Side chains at the interface of a minibinder and a DUF5615 protein

The target is a DUF5615 domain-containing protein from Planctomycetota: MTPEFYLVLRNTNVDDMLADVVYEAGFDDSSLVVRGGHAAIWVTDRSGELTELIREALAQASDGGLDVLHVEILRDVFAKAQ

The starting binder is a 65-residue miniprotein: GEVTVTYKGLTVTGELDEDYEYPEGDDYLAYLLKTPNEIPIIVEVKKSENLTAEELVEEFARVFA

Modelled complex:
């Protein structure tokens, strides 16, 4: 499955410097958006189990020096994961 | 209040986040879910689904265990 989720970042602005950091961390397959007043990585194109994909994305963000405040997900995403 | 579920060794605590600014609109509720030593997860649920906090936390625990 290709579940969608957001990594909500401490950053409050989406700018070219943040975009470069996000891309270099390994999120060239994701979009950088604004969500709830924060920059967020919108992960949409990864195949696998939901829990594994979330953990991998968090590890990538951490290794890239990004500060993730929380993950955000619609309930129907993990209803499908069952 | 808070709902806590343990399933296959995973303990999940969940509560309604009444102060969450909801980007999906007024048709949704946001729940803050926590597991030990992991970053929080906010789950957005349509109000029309009529899920209780307990049902949501149990579902999460089954998926993430």
């Amino acid at each position: 499955m290709t579940p969608e989720f957001y990594l909500v970042l401490r950053n409050t602005n989406v700018d070219d410097m943040l975009a470069d950091v996000v891309y270099e961390a390994g999120f060239d397959d994701s979009s950088l958006v604004v969500r709830g007043g924060h920059a967020a990585i919108w992960v949409t194109d990864r195949s696998g189990e939901l829990t594994e994909l979330i953990r991998e994305a968090l590890a990538q963000a951490s290794d890239g020096g990004l500060d993730v405040l929380h993950v955000e997900i619609l309930r129907d995403v993990f209803a499908k994961a069952q | 209040g808070e709902v806590t579920v343990t399933y296959k060794g995973l303990t999940v605590t969940g509560e309604l986040d009444e102060d969450y600014e909801y980007p999906e609109g007024d048709d949704y509720l946001a729940y803050l879910l926590k597991t030990p030593n992991e970053i929080p997860i906010i789950v957005e649920v349509k109000k029309s689904e009529n899920l209780t906090a307990e049902e949501l936390v149990e579902e999460f625990a089954r998926v993430f265990a």

The binder's fourth strand pairs with a target strand through backbone hydrogen bonds to target Val71, Ile73 and Arg75. The binder's helix lies against target Phe78 and reaches Leu50, Thr51 and Ile54, while the target's charged Arg35, Arg55 and Glu72 border the site. Every structure and binding effect described here is computed rather than measured. Each candidate is compared with the parent sequence, the best design up to that point, and all substitutions are in the binder.

Glu59, in the binder's helix, forms a salt bridge with target Arg75, touches Phe78 and hydrogen-bonds to Gln82. Is Glu59Tyr expected to increase affinity for the target? No; a large decrease is expected. No reliable bound arrangement emerges, plausibly because a bulky, neutral ring cannot replace the charge pair.

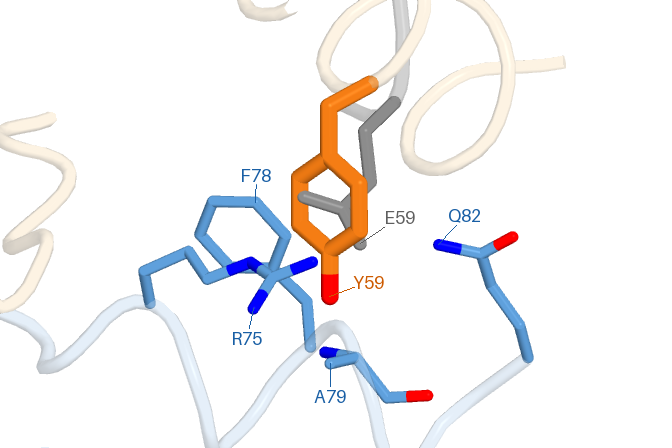
Glu59Tyr is overlaid on the parent's pose near target Arg75, Phe78 and Gln82, with the old side chain gray, the new one orange and target residues blue. Only one of the repeated predictions is pictured each time, with dashes for its possible hydrogen bonds; a bond that most other predictions lack is treated as absent in the text.

Ile42, in the binder's pairing strand, rests against target His70 and Glu72, and its backbone bonds to Val71 and Ile73. Does Ile42Tyr cost us anything in binding? No cost; predicted binding holds, and the parent sequence stays. Tyrosine keeps the same contacts, suggesting that there is room here for a ring.

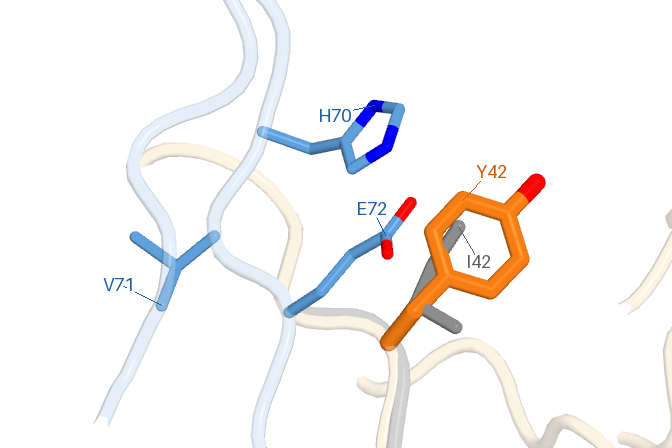
Ile42Tyr is shown with target His70, Val71 and Glu72.

From a binder loop, Glu49 also makes a salt bridge with target Arg75. Does Glu49Ala reduce the binder's affinity? Yes, modelled affinity drops sharply. The binder can no longer be placed with confidence, so an acidic partner for the arginine probably matters here too.

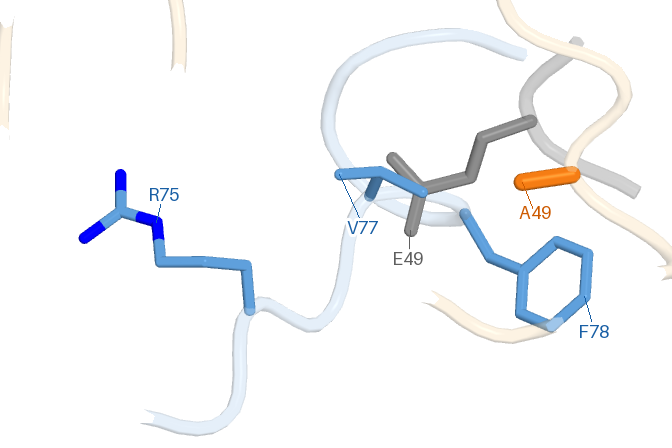
Glu49Ala is shown with target Arg75, Val77 and Phe78.

The binder's loop residue Ile39 touches target Leu58, Val68 and His70, and its strand residue Val45 touches target Arg75. Is Ile39Leu/Val45Leu expected to increase affinity? No; a large decrease is expected, with no dependable model of the complex. Leucine is still hydrophobic but branches differently, so shape may be the problem, though either substitution could be responsible.

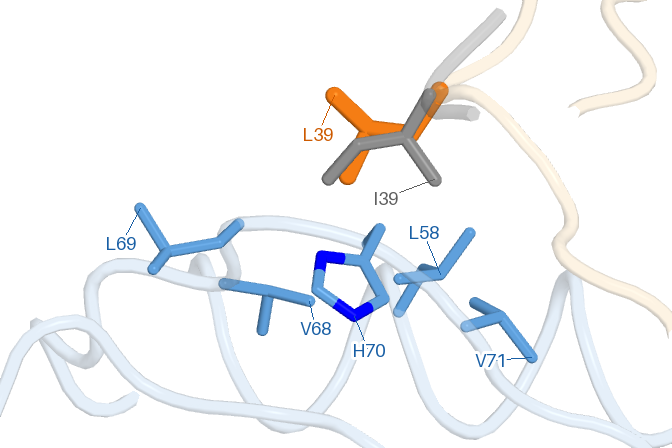
Ile39Leu is shown with target Leu58, Val68 and His70.

Tyr20, in a binder loop, lies against target Glu72 and hydrogen-bonds to it. Does Tyr20His cost any binding? No; computed binding is about the same, and the parent sequence is kept. Histidine only grazes the glutamate, which suggests that the hydrogen bond contributes little.

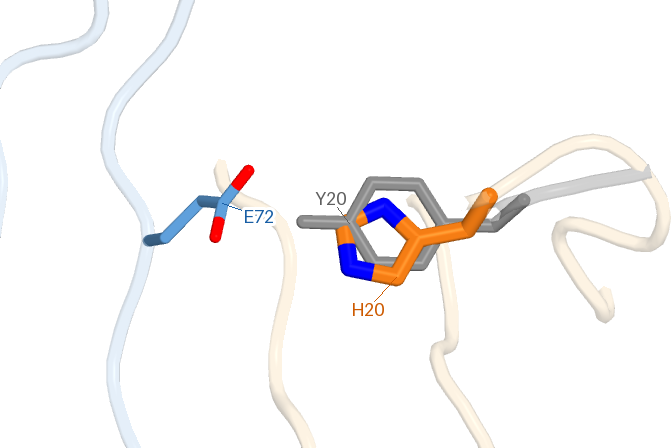
Tyr20His is shown with target Glu72.

Glu44, in the binder's pairing strand, forms a salt bridge with target Arg35, touches Leu74 and sits near the like charge of Glu72. Does Glu44Phe reduce affinity? No, predicted affinity increases, and this candidate becomes the parent sequence. The ring covers target Glu72 and Leu74 while the backbone bonds to Ile73 and Arg75 persist. Less repulsion and more nonpolar contact probably outweigh the lost salt bridge, along with another lost between binder Glu38 and target Arg55.

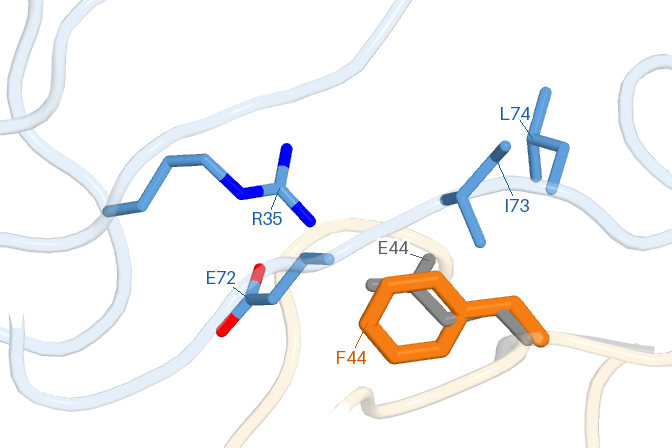
Glu44Phe is shown with target Arg35, Glu72 and Leu74.

Tyr28, in the binder's third strand, touches target Leu74, and Val63, in its helix, touches target Phe78 and Gln82. Is Tyr28Met/Val63Phe expected to increase affinity? No; a decrease is expected. Binder Phe63 adds contacts with target Leu50, Thr51 and Ala81, but binder Met28 hardly reaches target Leu74, and binder Phe64 leaves target Ile54. The new ring may displace its neighbor, although the two substitutions cannot be judged separately.

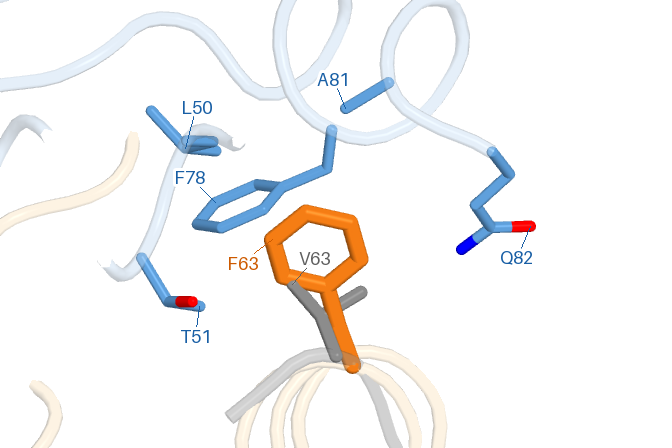
Val63Phe is shown with target Leu50, Thr51, Phe78, Ala81 and Gln82.

Ile41, in the binder's pairing strand, touches target Val71, while binder Glu59 engages target Arg75, Phe78, Ala79 and Gln82. Does Ile41Asp/Glu59Leu cost us anything? Yes, much of the predicted binding is lost. The binder's placement becomes uncertain. Putting a charge in a nonpolar spot and removing a salt bridge are both plausible causes.

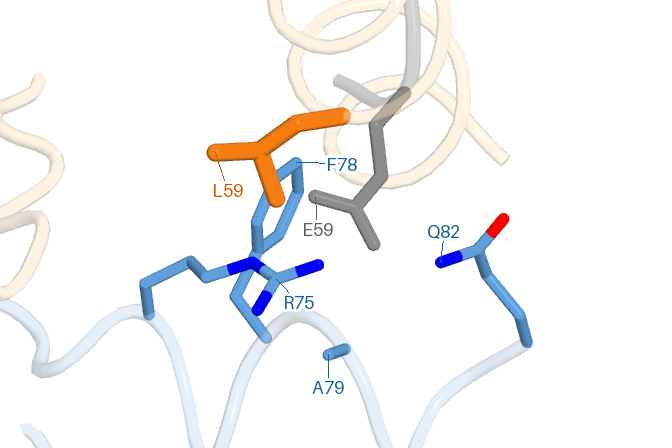
Glu59Leu is overlaid on the parent's pose near target Arg75, Phe78, Ala79 and Gln82.

In the parent sequence, Ile41 touches only target Val71. Does Ile41Phe reduce affinity? No, modelled affinity rises, and Phe41 joins Phe44 in the parent sequence. The ring reaches target Ile54 as well as Val71, apparently filling hydrophobic space between the target's helix and strand. Binder Leu56 also gains contact with target Arg75, and binder Phe64 gains a backbone hydrogen bond to target Arg55.

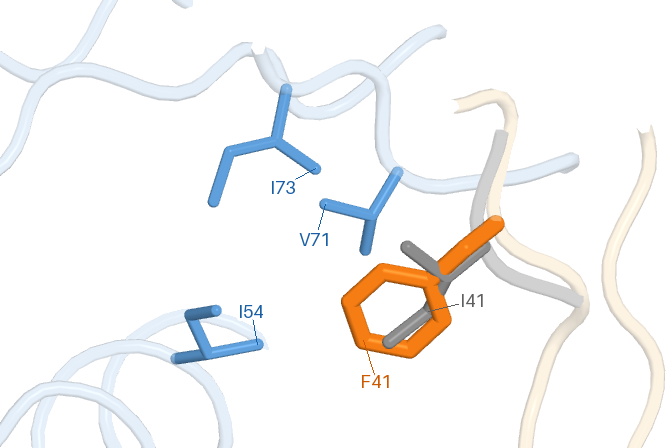
Ile41Phe is shown with target Ile54, Val71 and Ile73.

Binder Tyr28 leans on target Leu74. Is Tyr28Phe expected to increase affinity? No; essentially no change is expected, and tyrosine stays. Phenylalanine makes the same contact, so the hydroxyl seems dispensable.

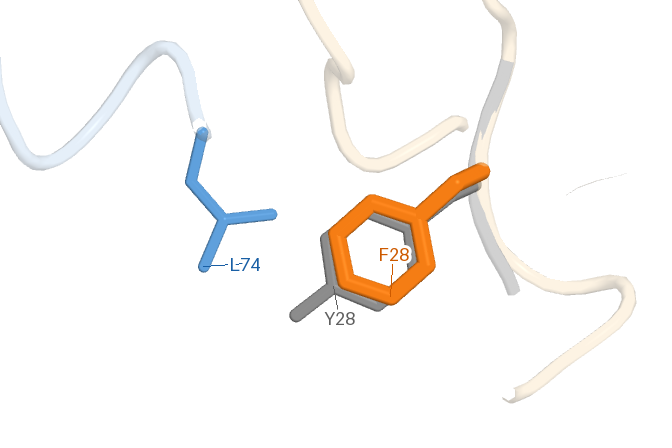
Tyr28Phe is shown with target Leu74.

Val43, in the binder's pairing strand, nestles against target Arg75 and Phe78. Does Val43Arg cost any binding? Yes, the computed loss is large. The new arginine still touches target Phe78 but brings a positive charge close to Arg75, and binder Leu56 loses contact with both. Repulsion and crowding are the likely reasons.

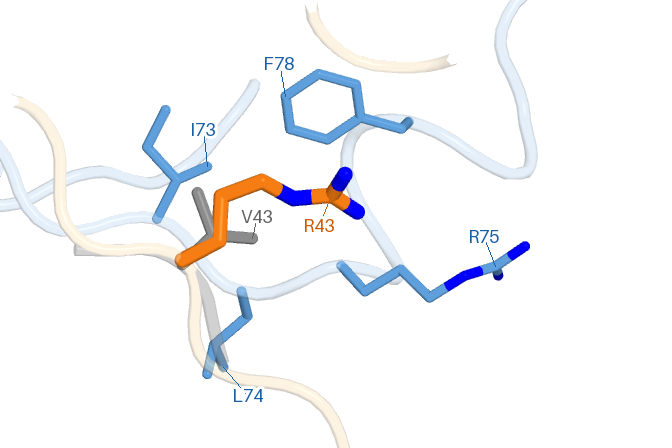
Val43Arg is shown with target Ile73, Leu74, Arg75 and Phe78.

In the current parent sequence, loop residue Glu38 again pairs with target Arg55, and binder Glu59 meets target Arg75, Phe78, Ala79 and Gln82. Does Glu38Gln/Glu59Tyr reduce affinity? Yes, predicted affinity decreases. Binder Gln38 finds no lasting partner, while Tyr59 touches target Phe78 and Ala79 and hydrogen-bonds to the Phe78 backbone. That apparently fails to repay the lost salt bridges, though each substitution's share is unknown.

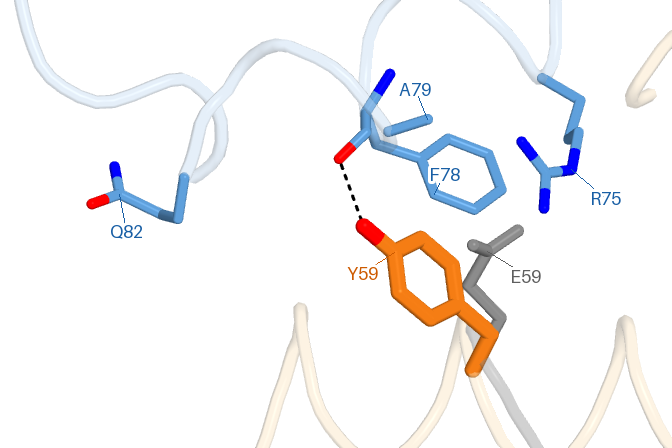
Glu59Tyr is shown with target Arg75, Phe78, Ala79 and Gln82.

Binder Phe44 covers target Glu72 and Leu74, and binder Glu59 has its salt bridge with target Arg75. Is Phe44Ile/Glu59Asn expected to increase affinity? No; a decrease is expected. Isoleucine keeps the ring's partners, and asparagine keeps target Phe78 and Gln82 but loses the salt bridge. Binder Tyr28 also slips off target Leu74. The missing charge, the smaller side chain at 44 or both may be responsible.

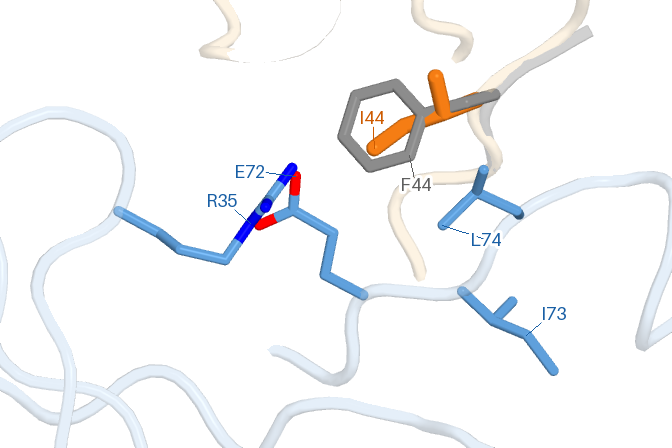
Phe44Ile is shown with target Arg35, Glu72 and Leu74.

Binder Ile42 lies against target His70 and Glu72. Does Ile42Phe cost us anything? No cost; modelled binding holds, and the parent sequence is unchanged. The ring keeps target His70 and the strand pairing survives, but contact with Glu72 goes. Binder Tyr20 picks up that glutamate as the binder's helix sheds some contacts, so gains and losses may cancel.

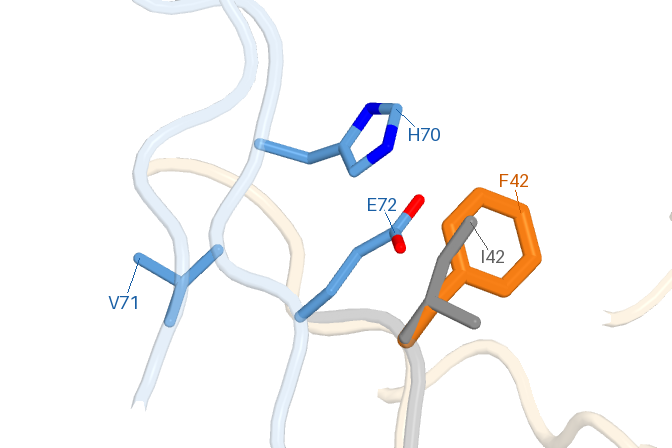
Ile42Phe is shown with target His70, Val71 and Glu72.

Binder Val45 touches target Arg75. Does Val45Thr reduce affinity? No, predicted affinity is steady, and valine is retained. Threonine preserves the contact, probably because it has nearly the same size and branching.

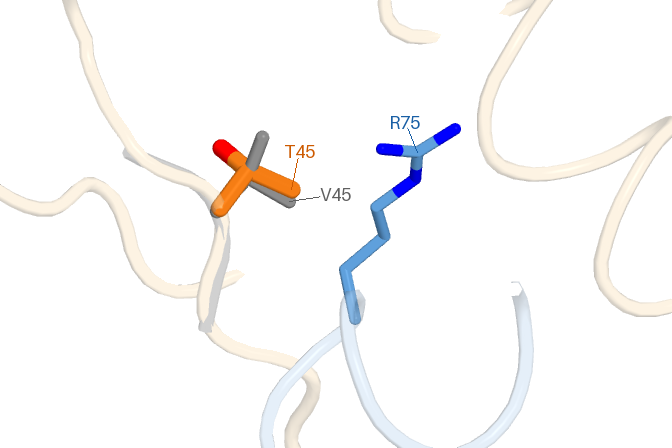
Val45Thr is shown with target Arg75.

Phe60, in the binder's helix, sits against target Phe78. Is Phe60Asn expected to increase affinity? No; a large decrease is expected. The complex has no trustworthy predicted arrangement. A small polar group presumably cannot replace the contact between rings, and it may also unsettle the binder's fold.

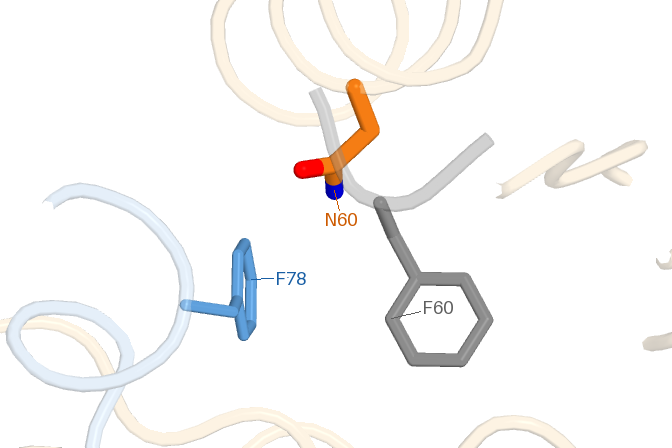
Phe60Asn is overlaid on the parent's pose near target Phe78.

Leu56, in the same binder helix, touches target Arg75 and Phe78. Does Leu56Trp cost any binding? Yes, computed binding falls steeply. Tryptophan keeps target Arg75 but loses Phe78, while binder Tyr20 gains hydrogen bonds to target His70 and Glu72. The large ring may fit poorly and shift the binder.

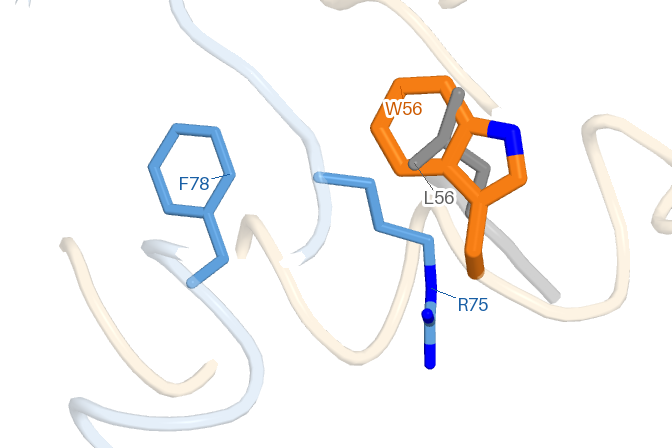
Leu56Trp is shown with target Arg75 and Phe78.

Thr35, in a binder loop, has no persistent contact with the target, while binder Ile42 touches target His70 and Glu72. Does Thr35Ile/Ile42Tyr reduce affinity? No, predicted affinity increases, and both substitutions are carried forward. Binder Ile35 likewise has no regular target partner, and Tyr42 keeps the strand pairing and its contact with target His70. Binder Tyr20 gains hydrogen bonds to target His70 and Glu72, but it did so with Leu56Trp too, so the contacts do not clearly explain the gain. Ile42Tyr alone was neutral in an earlier parent sequence and Thr35Ile is untested alone, so neither can take the credit.

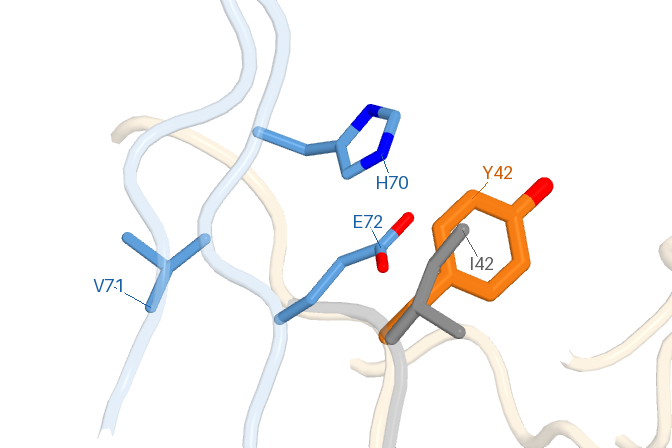
Ile42Tyr is shown with target His70, Val71 and Glu72.

The best design overall carries Thr35Ile/Ile41Phe/Ile42Tyr/Glu44Phe and is predicted to bind far better than the starting binder: GEVTVTYKGLTVTGELDEDYEYPEGDDYLAYLLKIPNEIPFYVFVKKSENLTAEELVEEFARVFA

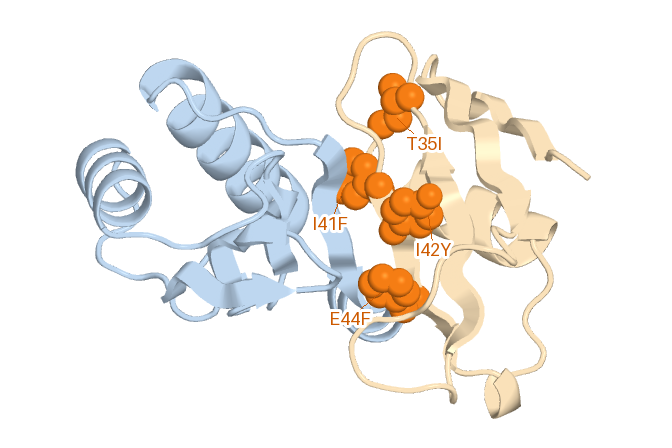
The whole final complex is shown with the target pale blue, the binder pale orange and the side chains that differ from the start as orange spheres.

For this target, the predictions favor a binder strand that pairs with target Val71, Ile73 and Arg75 and carries aromatic side chains at 41 and 44. The first reaches target Ile54 and Val71, and the second covers target Glu72 and Leu74. Around target Arg75 and Phe78, they favor keeping the binder's acidic Glu49 and Glu59 and its hydrophobic Val43, Leu56 and Phe60. Binder position 42 accepts isoleucine or an aromatic ring, with tyrosine favored in combination with Ile35, and positions 20, 28 and 45 tolerate histidine, phenylalanine and threonine, respectively.

The predictions argue against placing an acid beside target Glu72 or a base beside target Arg75, and against removing that arginine's acidic partners. They also disfavor a very bulky side chain at binder position 56 and a small polar one at 60. Aspartate at 41, leucines at 39 and 45, and methionine at 28 with phenylalanine at 63 deserve caution, although the evidence against them comes only from paired substitutions.